A minibinder against the GTP cyclohydrolase 1 feedback regulatory protein of Ixodes

The target is the GTP cyclohydrolase 1 feedback regulatory protein of Ixodes ticks. Its site is a patch of strands bordered by loops, and the binder is a 68-residue miniprotein with three helices.

Target sequence: MPYLLVWSQVPGAAPTYLDGSQDPALLKELGGKVNKPVFSKRTLVKVDDTPCSVLNKLEVMGYKVLAVSGDTLGTVWTVHKS

Starting binder sequence: DNESEEREARRYIRRIRRALRRGRLSSKAMAEFVQHTAAEIFAGEIDPKIERPLRRLALRVLAVLRSQ

Co-folded model of the target and the binder:
């Protein structure tokens, strides 16, 4: 069951990041670039688009937003495709 | 190789902290650092010994940015 985490520092602005997925079809559909991490062992996907735009595209691809969380550093959306 | 990566990470953190303290970070550089760093913290799987000081630094830089 694929879960995808979507992150943004400013909810109304680009860029939007994704973690946990390197699916080439997803990267191509969203126009995402693999971002080499400095600290983390996980690679990030950076999309030069707003969270709303990214989430709308994910919905077309069958993902549903399950949860929203956040702290001072940003907002995380948990999305899932069954 | 984790020890080499940890040493590099700590050096990078010290460099940013020093630059911030000395006022050598532009608003753009601060914003870019916070954005990238917060994204990496969100992605997870960061060495716990690095994650806490990194988060503290990111929050400090963000606070400076917001004061401008």

At the outset, the binder's second helix lies across target Trp7 and Tyr17 in the strands, and its third helix reaches target Asp71, Thr72 and Leu73. All three helices meet the target loop running from Lys36 to Arg42. Every structure and binding change described here is computed, and none has been measured.

Design 1. As for His36Gln, the binder is predicted to end up binding about as well as before. In the second helix, His36 only grazes target Tyr17, Asn35, Lys36 and Val38. Glutamine forms a hydrogen bond to target Asn35, but a bond at the rim of an interface may gain little over one to water. The swap is not kept.

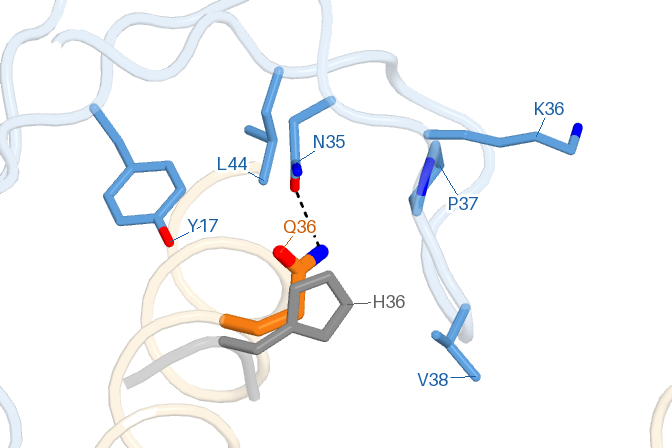
His36Gln is shown with the old side chain in gray, the new one in orange and target residues, including Tyr17, Asn35 and Lys36, in blue. Each close-up shows one of several predicted models, with close polar atoms joined by dashes; the text counts only contacts that most of the models share.

Design 2. Here Glu40Asn and Leu62Met are examined together. Predicted binding is diminished by them. Glu40, in the second helix, lies along target Pro37 to Ser40 and hydrogen bonds to the backbone of Val38, Phe39 and Ser40, while Leu62 in the third helix touches target Thr72. The variant cannot be placed reliably, so its contacts are unknown. A shorter, neutral asparagine may hold the loop poorly, though either swap could be responsible. Both are dropped.

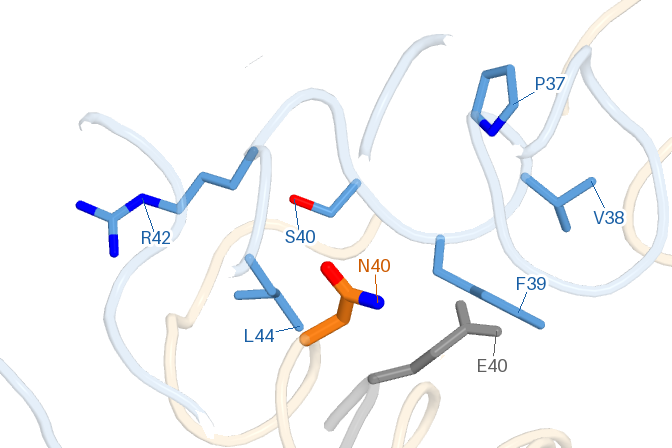
Glu40Asn is shown beside target Pro37, Val38, Phe39 and Ser40.

Design 3. Following Val34Tyr, this binder is expected to bind the target more weakly. Val34, in the second helix, sits just within reach of target Gln9 and Leu73. No dependable arrangement emerges for the tyrosine variant, so crowding by the large, rigid ring is only a possibility. Valine stays.

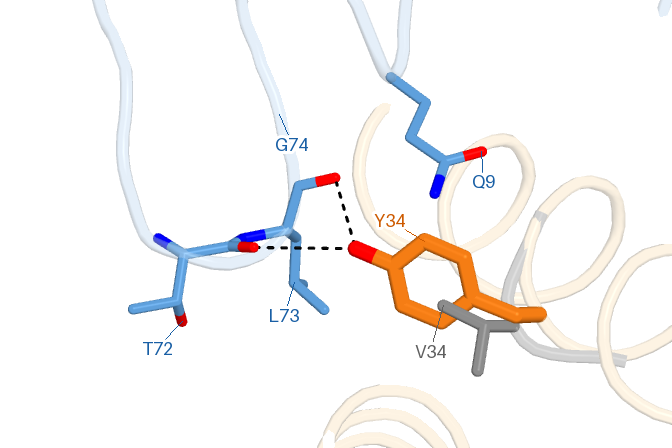
Val34Tyr is shown near target Gln9, Thr72 and Leu73.

Design 4. Relative to the best design so far, Glu40Ile with Ile46Ala makes the modelled interaction weaker. An isoleucine side chain cannot reproduce the hydrogen bonds of binder Glu40, and alanine removes most of the bulk with which Ile46, in the loop after the second helix, rests on target Phe39 and Ser40. The new binding geometry is uncertain, but both swaps plausibly loosen the hold on the same target loop. Neither is retained.

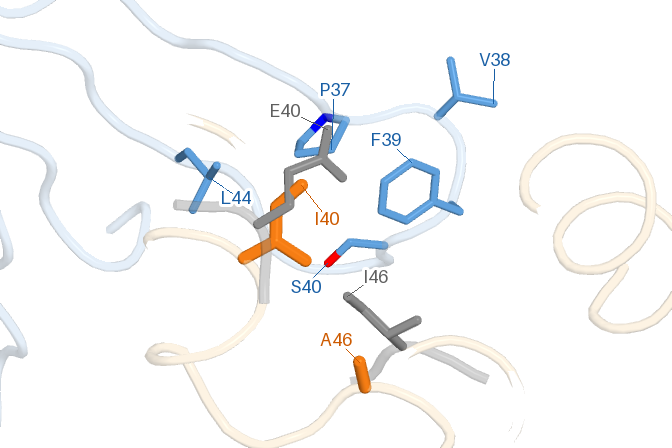
Glu40Ile and Ile46Ala are shown with target Pro37, Val38, Phe39 and Ser40.

Design 5. Owing to Ala43Leu, the complex is predicted to strengthen greatly. At the end of the second helix, alanine scarcely reaches target Asp19, Arg42 and Leu44. Leucine extends onto target Leu5, Trp7, Tyr17, Leu18 and Leu44, and probably gains by covering a hydrophobic patch that alanine leaves open. Nearby, a backbone hydrogen bond to target Ser40 passes from binder Gly44 to Glu45, and binder Ile50 meets target Phe39. This becomes the best design so far.

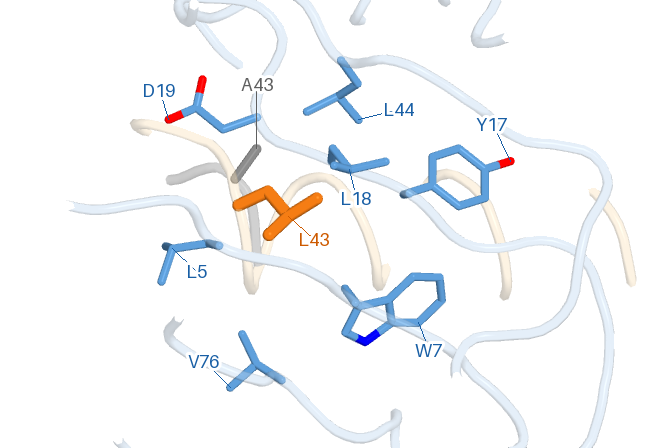
Ala43Leu is shown among target Leu5, Trp7, Tyr17, Leu18 and Leu44.

Design 6. As for Leu43Val, predicted binding ends up about where it was. Valine keeps target Leu5, Trp7, Leu18 and Leu44, and exchanges target Tyr17 for Val6, while binder Phe42 leaves target Gly74. The patch appears to accept either branched hydrophobic side chain. Leucine is carried forward.

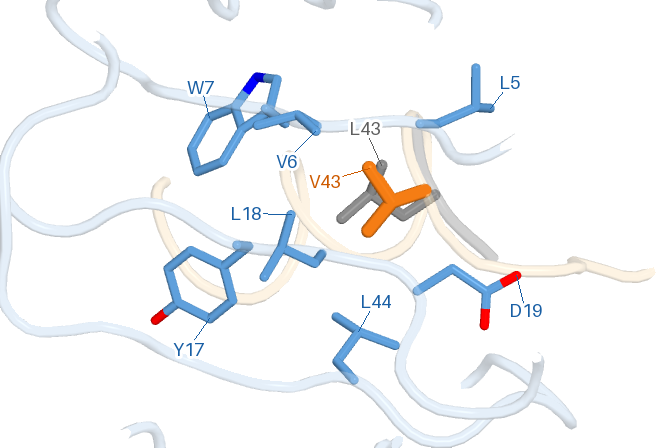
Leu43Val is shown among target Leu5, Val6, Trp7, Leu18 and Leu44.

Design 7. Here Gln35Trp is examined. Computed binding is sharply diminished by it. Gln35, in the second helix, lies against target Trp7, Pro15 and Tyr17 and hydrogen bonds to that tyrosine. Tryptophan keeps these neighbours and adds target Gln9, but the hydrogen bond disappears, as does the contact of binder Phe42 with target Gly74. Extra surface seems a poor substitute for a well-placed amide, and the swap is discarded.

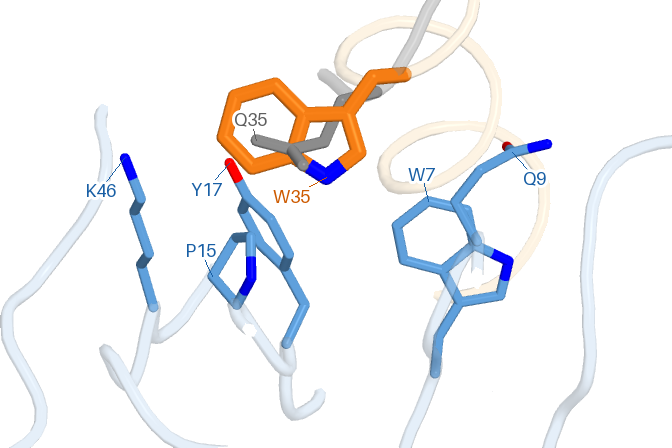
Gln35Trp is shown with target Trp7, Gln9, Pro15 and Tyr17.

Design 8. Following Glu40Pro, this binder is predicted to bind far more weakly. Proline touches only target Pro37 and Ser40 and makes none of glutamate's bonds to the loop backbone. Binder Gln35 also parts from target Tyr17, and binder Glu45 loses its bond to target Ser40. A carboxylate is well suited to gathering backbone NH groups, so its removal probably matters, although proline may also distort the helix. Glutamate stays.

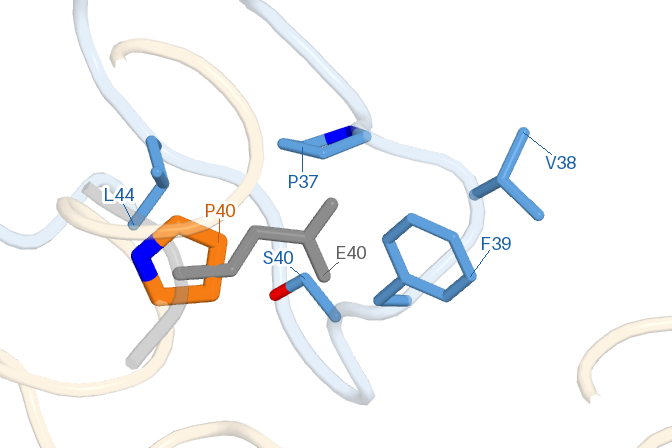
Glu40Pro is shown against target Pro37, Val38, Phe39 and Ser40.

Design 9. Relative to the best design so far, Glu40Ile with Glu45Gln makes the predicted interaction weaker. Ile40 retains only target Pro37. In the binder's loop, Glu45 bonds through its backbone to target Ser40 and Lys41 and forms a salt bridge with Arg42, whereas glutamine merely rests against that arginine. Binder Ile46 also leaves target Ser40. The loss of this polar network is a likely cause, but the shares of the two swaps cannot be separated. Both are set aside.

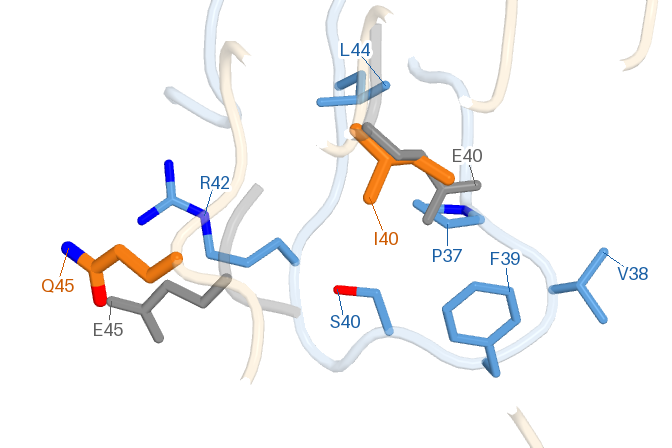
Glu40Ile and Glu45Gln are shown with target Pro37, Phe39, Ser40 and Arg42.

Design 10. Owing to Asn2Leu and Leu54Phe together, the modelled complex weakens greatly. Asn2, in the first helix, brushes target Lys41, and leucine there finds no lasting partner. Position 54, in the third helix, touches target Phe39 with either side chain. A hydrogen bond to target Ser40 is lost by binder Glu45 and gained by Glu40. These modest shifts do not explain so large a decline, and neither swap is kept.

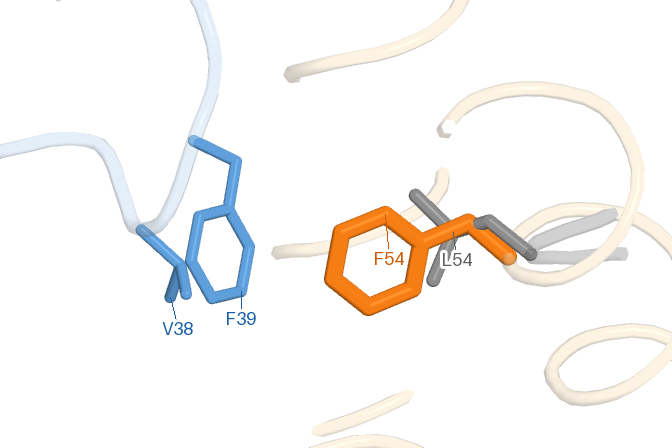
Leu54Phe is shown beside target Val38 and Phe39.

Design 11. As for Phe42Trp with Glu45Thr, the binder ends up with worse predicted binding. Phe42, in the second helix, contacts target Trp7, Asp71, Leu73, Gly74 and Val76. Tryptophan adds target Gly70 and a hydrogen bond to Asp71 but gives up Leu73 and Gly74. Thr45 keeps the backbone bond to target Lys41, loses the one to Ser40 and replaces the Arg42 salt bridge with a hydrogen bond. Either the larger ring or the altered loop contacts could account for the result, and both swaps are dropped.

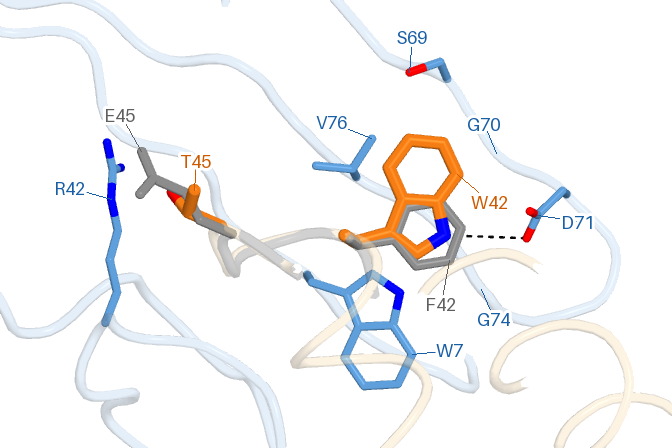
Phe42Trp and Glu45Thr are shown with target Trp7, Arg42, Asp71 and Val76.

Design 12. Here His36Gln and Phe42Ala are examined together. Predicted binding is enhanced by them. By this stage His36 hydrogen bonds to target Asn35 and the backbone of Lys36, and glutamine keeps only the Asn35 bond. Ala42 retains target Trp7 alone among the ring's former partners, while binder Ile13 gains target Phe39. Removing the ring may let the helices settle more comfortably. His36Gln made little difference in the starting binder, which points toward Phe42Ala, but that swap is not tested alone. Both enter the new best design so far.

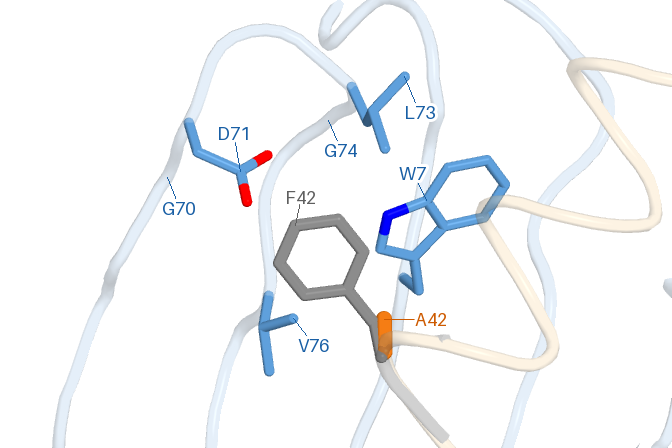
Phe42Ala is shown with target Trp7, Asp71, Leu73, Gly74 and Val76.

Design 13. Following Gln35Asn and Arg52Glu, this binder is expected to bind more weakly. Asparagine leaves target Tyr17, hydrogen bonds to target Gln9 instead and lies against Trp7 and Pro15. Binder Ile13 loses target Phe39, and binder Glu45 loses its bond to target Ser40. Position 52, in the third helix, has no persistent target contact in either form, although a charge reversal could act indirectly. The pair is not retained.

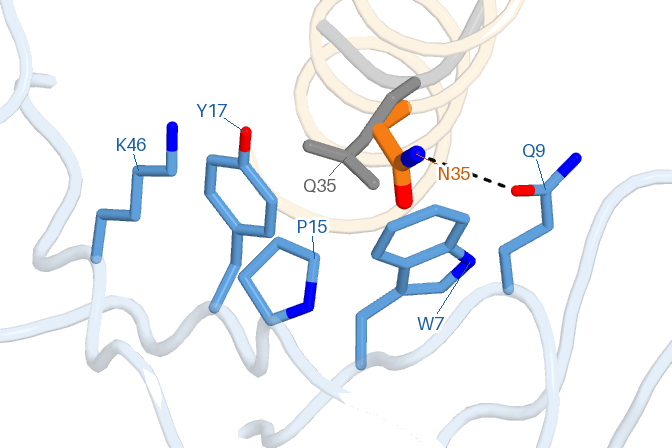
Gln35Asn is shown near target Trp7, Gln9, Pro15 and Tyr17.

Design 14. Relative to the best design so far, Gln35Asn alone makes the computed interaction weaker. The amide again trades target Tyr17 for Gln9, this time also leaving Pro15, and binder Ile13 again loses target Phe39. This swap is therefore unfavorable even without Arg52Glu. Glutamine, longer by one methylene group, seems to have the reach needed for the tyrosine, and it stays.

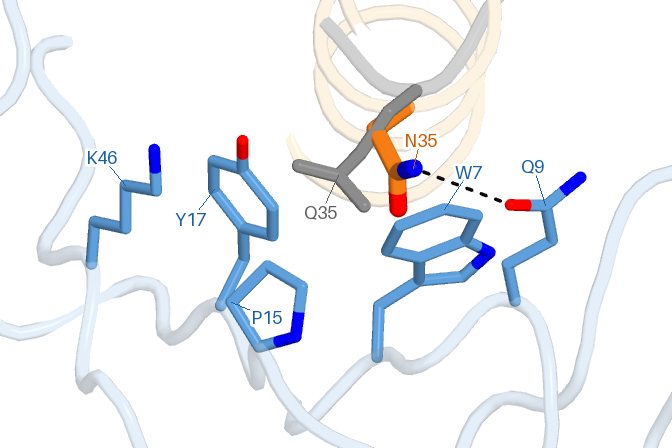
Gln35Asn is shown with target Gln9, Pro15, Tyr17 and Lys46.

Design 15. Owing to Leu43Lys and Glu45Trp together, the complex is predicted to weaken greatly. Leu43 covers the patch around target Leu5, Trp7 and Leu18, and Glu45 lies along target Ser40 to Arg42. The variant has no trustworthy placement from which to read new contacts. Burying a charge in that patch would probably be costly, and tryptophan might disturb the pairing of the loops. Both swaps are discarded.

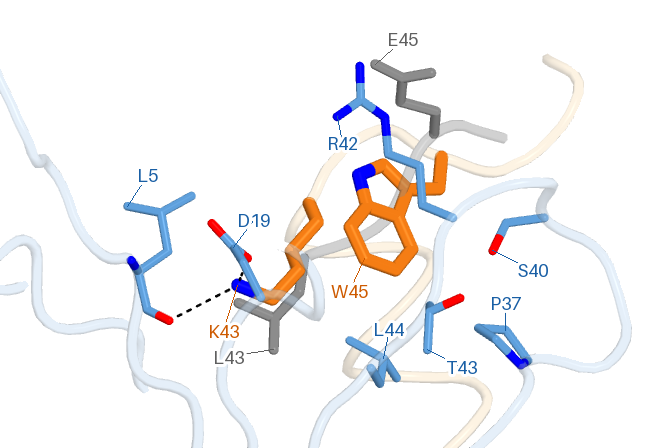
Leu43Lys and Glu45Trp are shown with target Leu5, Asp19, Ser40, Arg42 and Leu44.

Design 16. As for Gln36Phe, the binder is predicted to end up binding worse. The ring touches target Tyr17, Asn35, Pro37 and Leu44 but cannot keep glutamine's hydrogen bond to Asn35. Binder Glu45 regains its salt bridge with target Arg42, while binder Ile50 leaves target Phe39. Since histidine and glutamine fare alike, this position seems to prefer a polar side chain. Glutamine is retained.

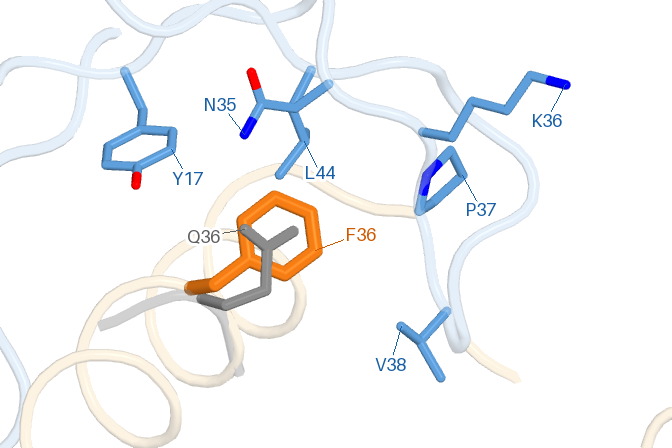
Gln36Phe is shown beside target Tyr17, Asn35, Pro37 and Leu44.

Design 17. Here Thr37Ala is examined. Modelled binding is essentially unaffected by it. Either side chain at this second-helix position only skims target Phe39. Elsewhere, binder Gln36 gains target Val38, binder Ile50 loses target Phe39, and a bond to target Ser40 shifts from binder Glu45 to Glu40. Threonine appears to contribute little, but with no clear gain it stays.

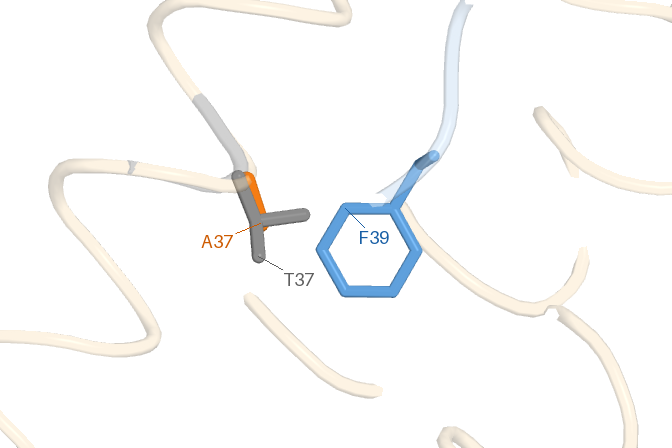
Thr37Ala is shown next to target Phe39.

Design 18. Following Ala9Thr and Val34Leu, this binder is predicted to bind about as strongly as before. Position 9, in the first helix, still rests on target Phe39, and position 34 remains at the fringe of target Gln9 and Leu73. Target Phe39 gains binder Thr37 and loses binder Ile13 and Ile50. These modest enlargements seem tolerated together, but neither is carried forward.

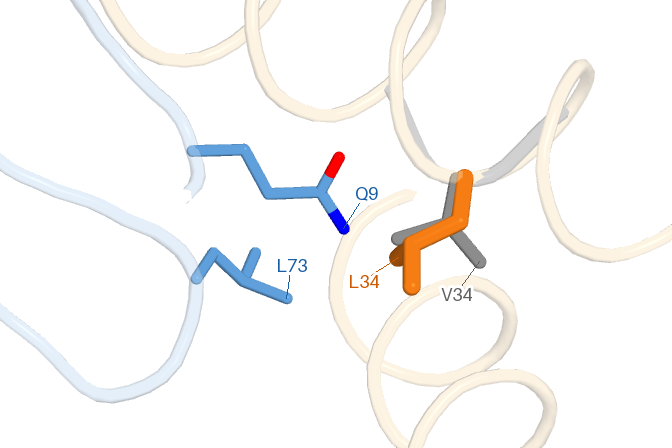
Val34Leu is shown near target Gln9 and Leu73.

The best design overall is design 12, which carries His36Gln, Phe42Ala and Ala43Leu. It is predicted to bind far better than the starting binder, and its interface is modelled with confidence.

Final binder sequence: DNESEEREARRYIRRIRRALRRGRLSSKAMAEFVQQTAAEIALGEIDPKIERPLRRLALRVLAVLRSQ

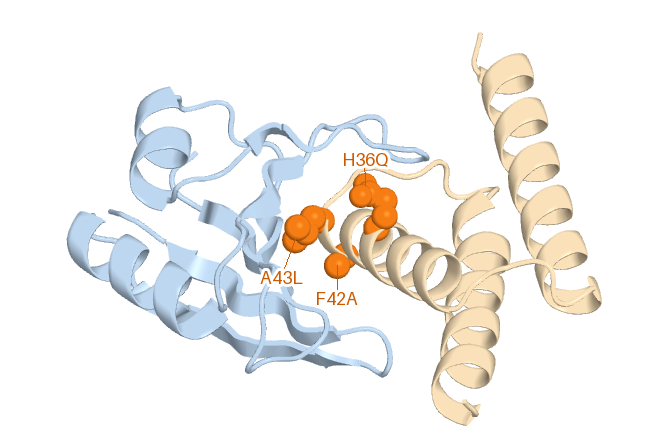
The whole final complex is shown with the target in pale blue, the binder in pale orange and the side chains that differ from the start as orange spheres.

For this target, the predictions favor a branched hydrophobic side chain, leucine or valine, at binder position 43, over target Leu5, Trp7, Leu18 and Leu44. Beside it they favor alanine at binder position 42, at least when paired with Gln36. Binder position 35 does best with glutamine, which reaches target Tyr17, and position 36 with a polar partner for target Asn35. They also favor keeping binder Glu40 against the backbone of the target loop. Binder Glu45 and Ile46 support that loop too, although they are changed only in combinations, and binder Ala9, Tyr12, Ile13, Ile50 and Leu54 gather around target Phe39.

The swaps to avoid in the binder, on these predictions, are proline at 40, tryptophan or asparagine at 35, tyrosine at 34 and phenylalanine at 36. Other replacements of Glu40 and lysine at 43 are suspect on the evidence of paired swaps. Every design that introduces a larger aromatic side chain fares worse, even when the ring touches more of the target, so this site appears to reward close aliphatic fit and well-placed hydrogen bonds over added bulk.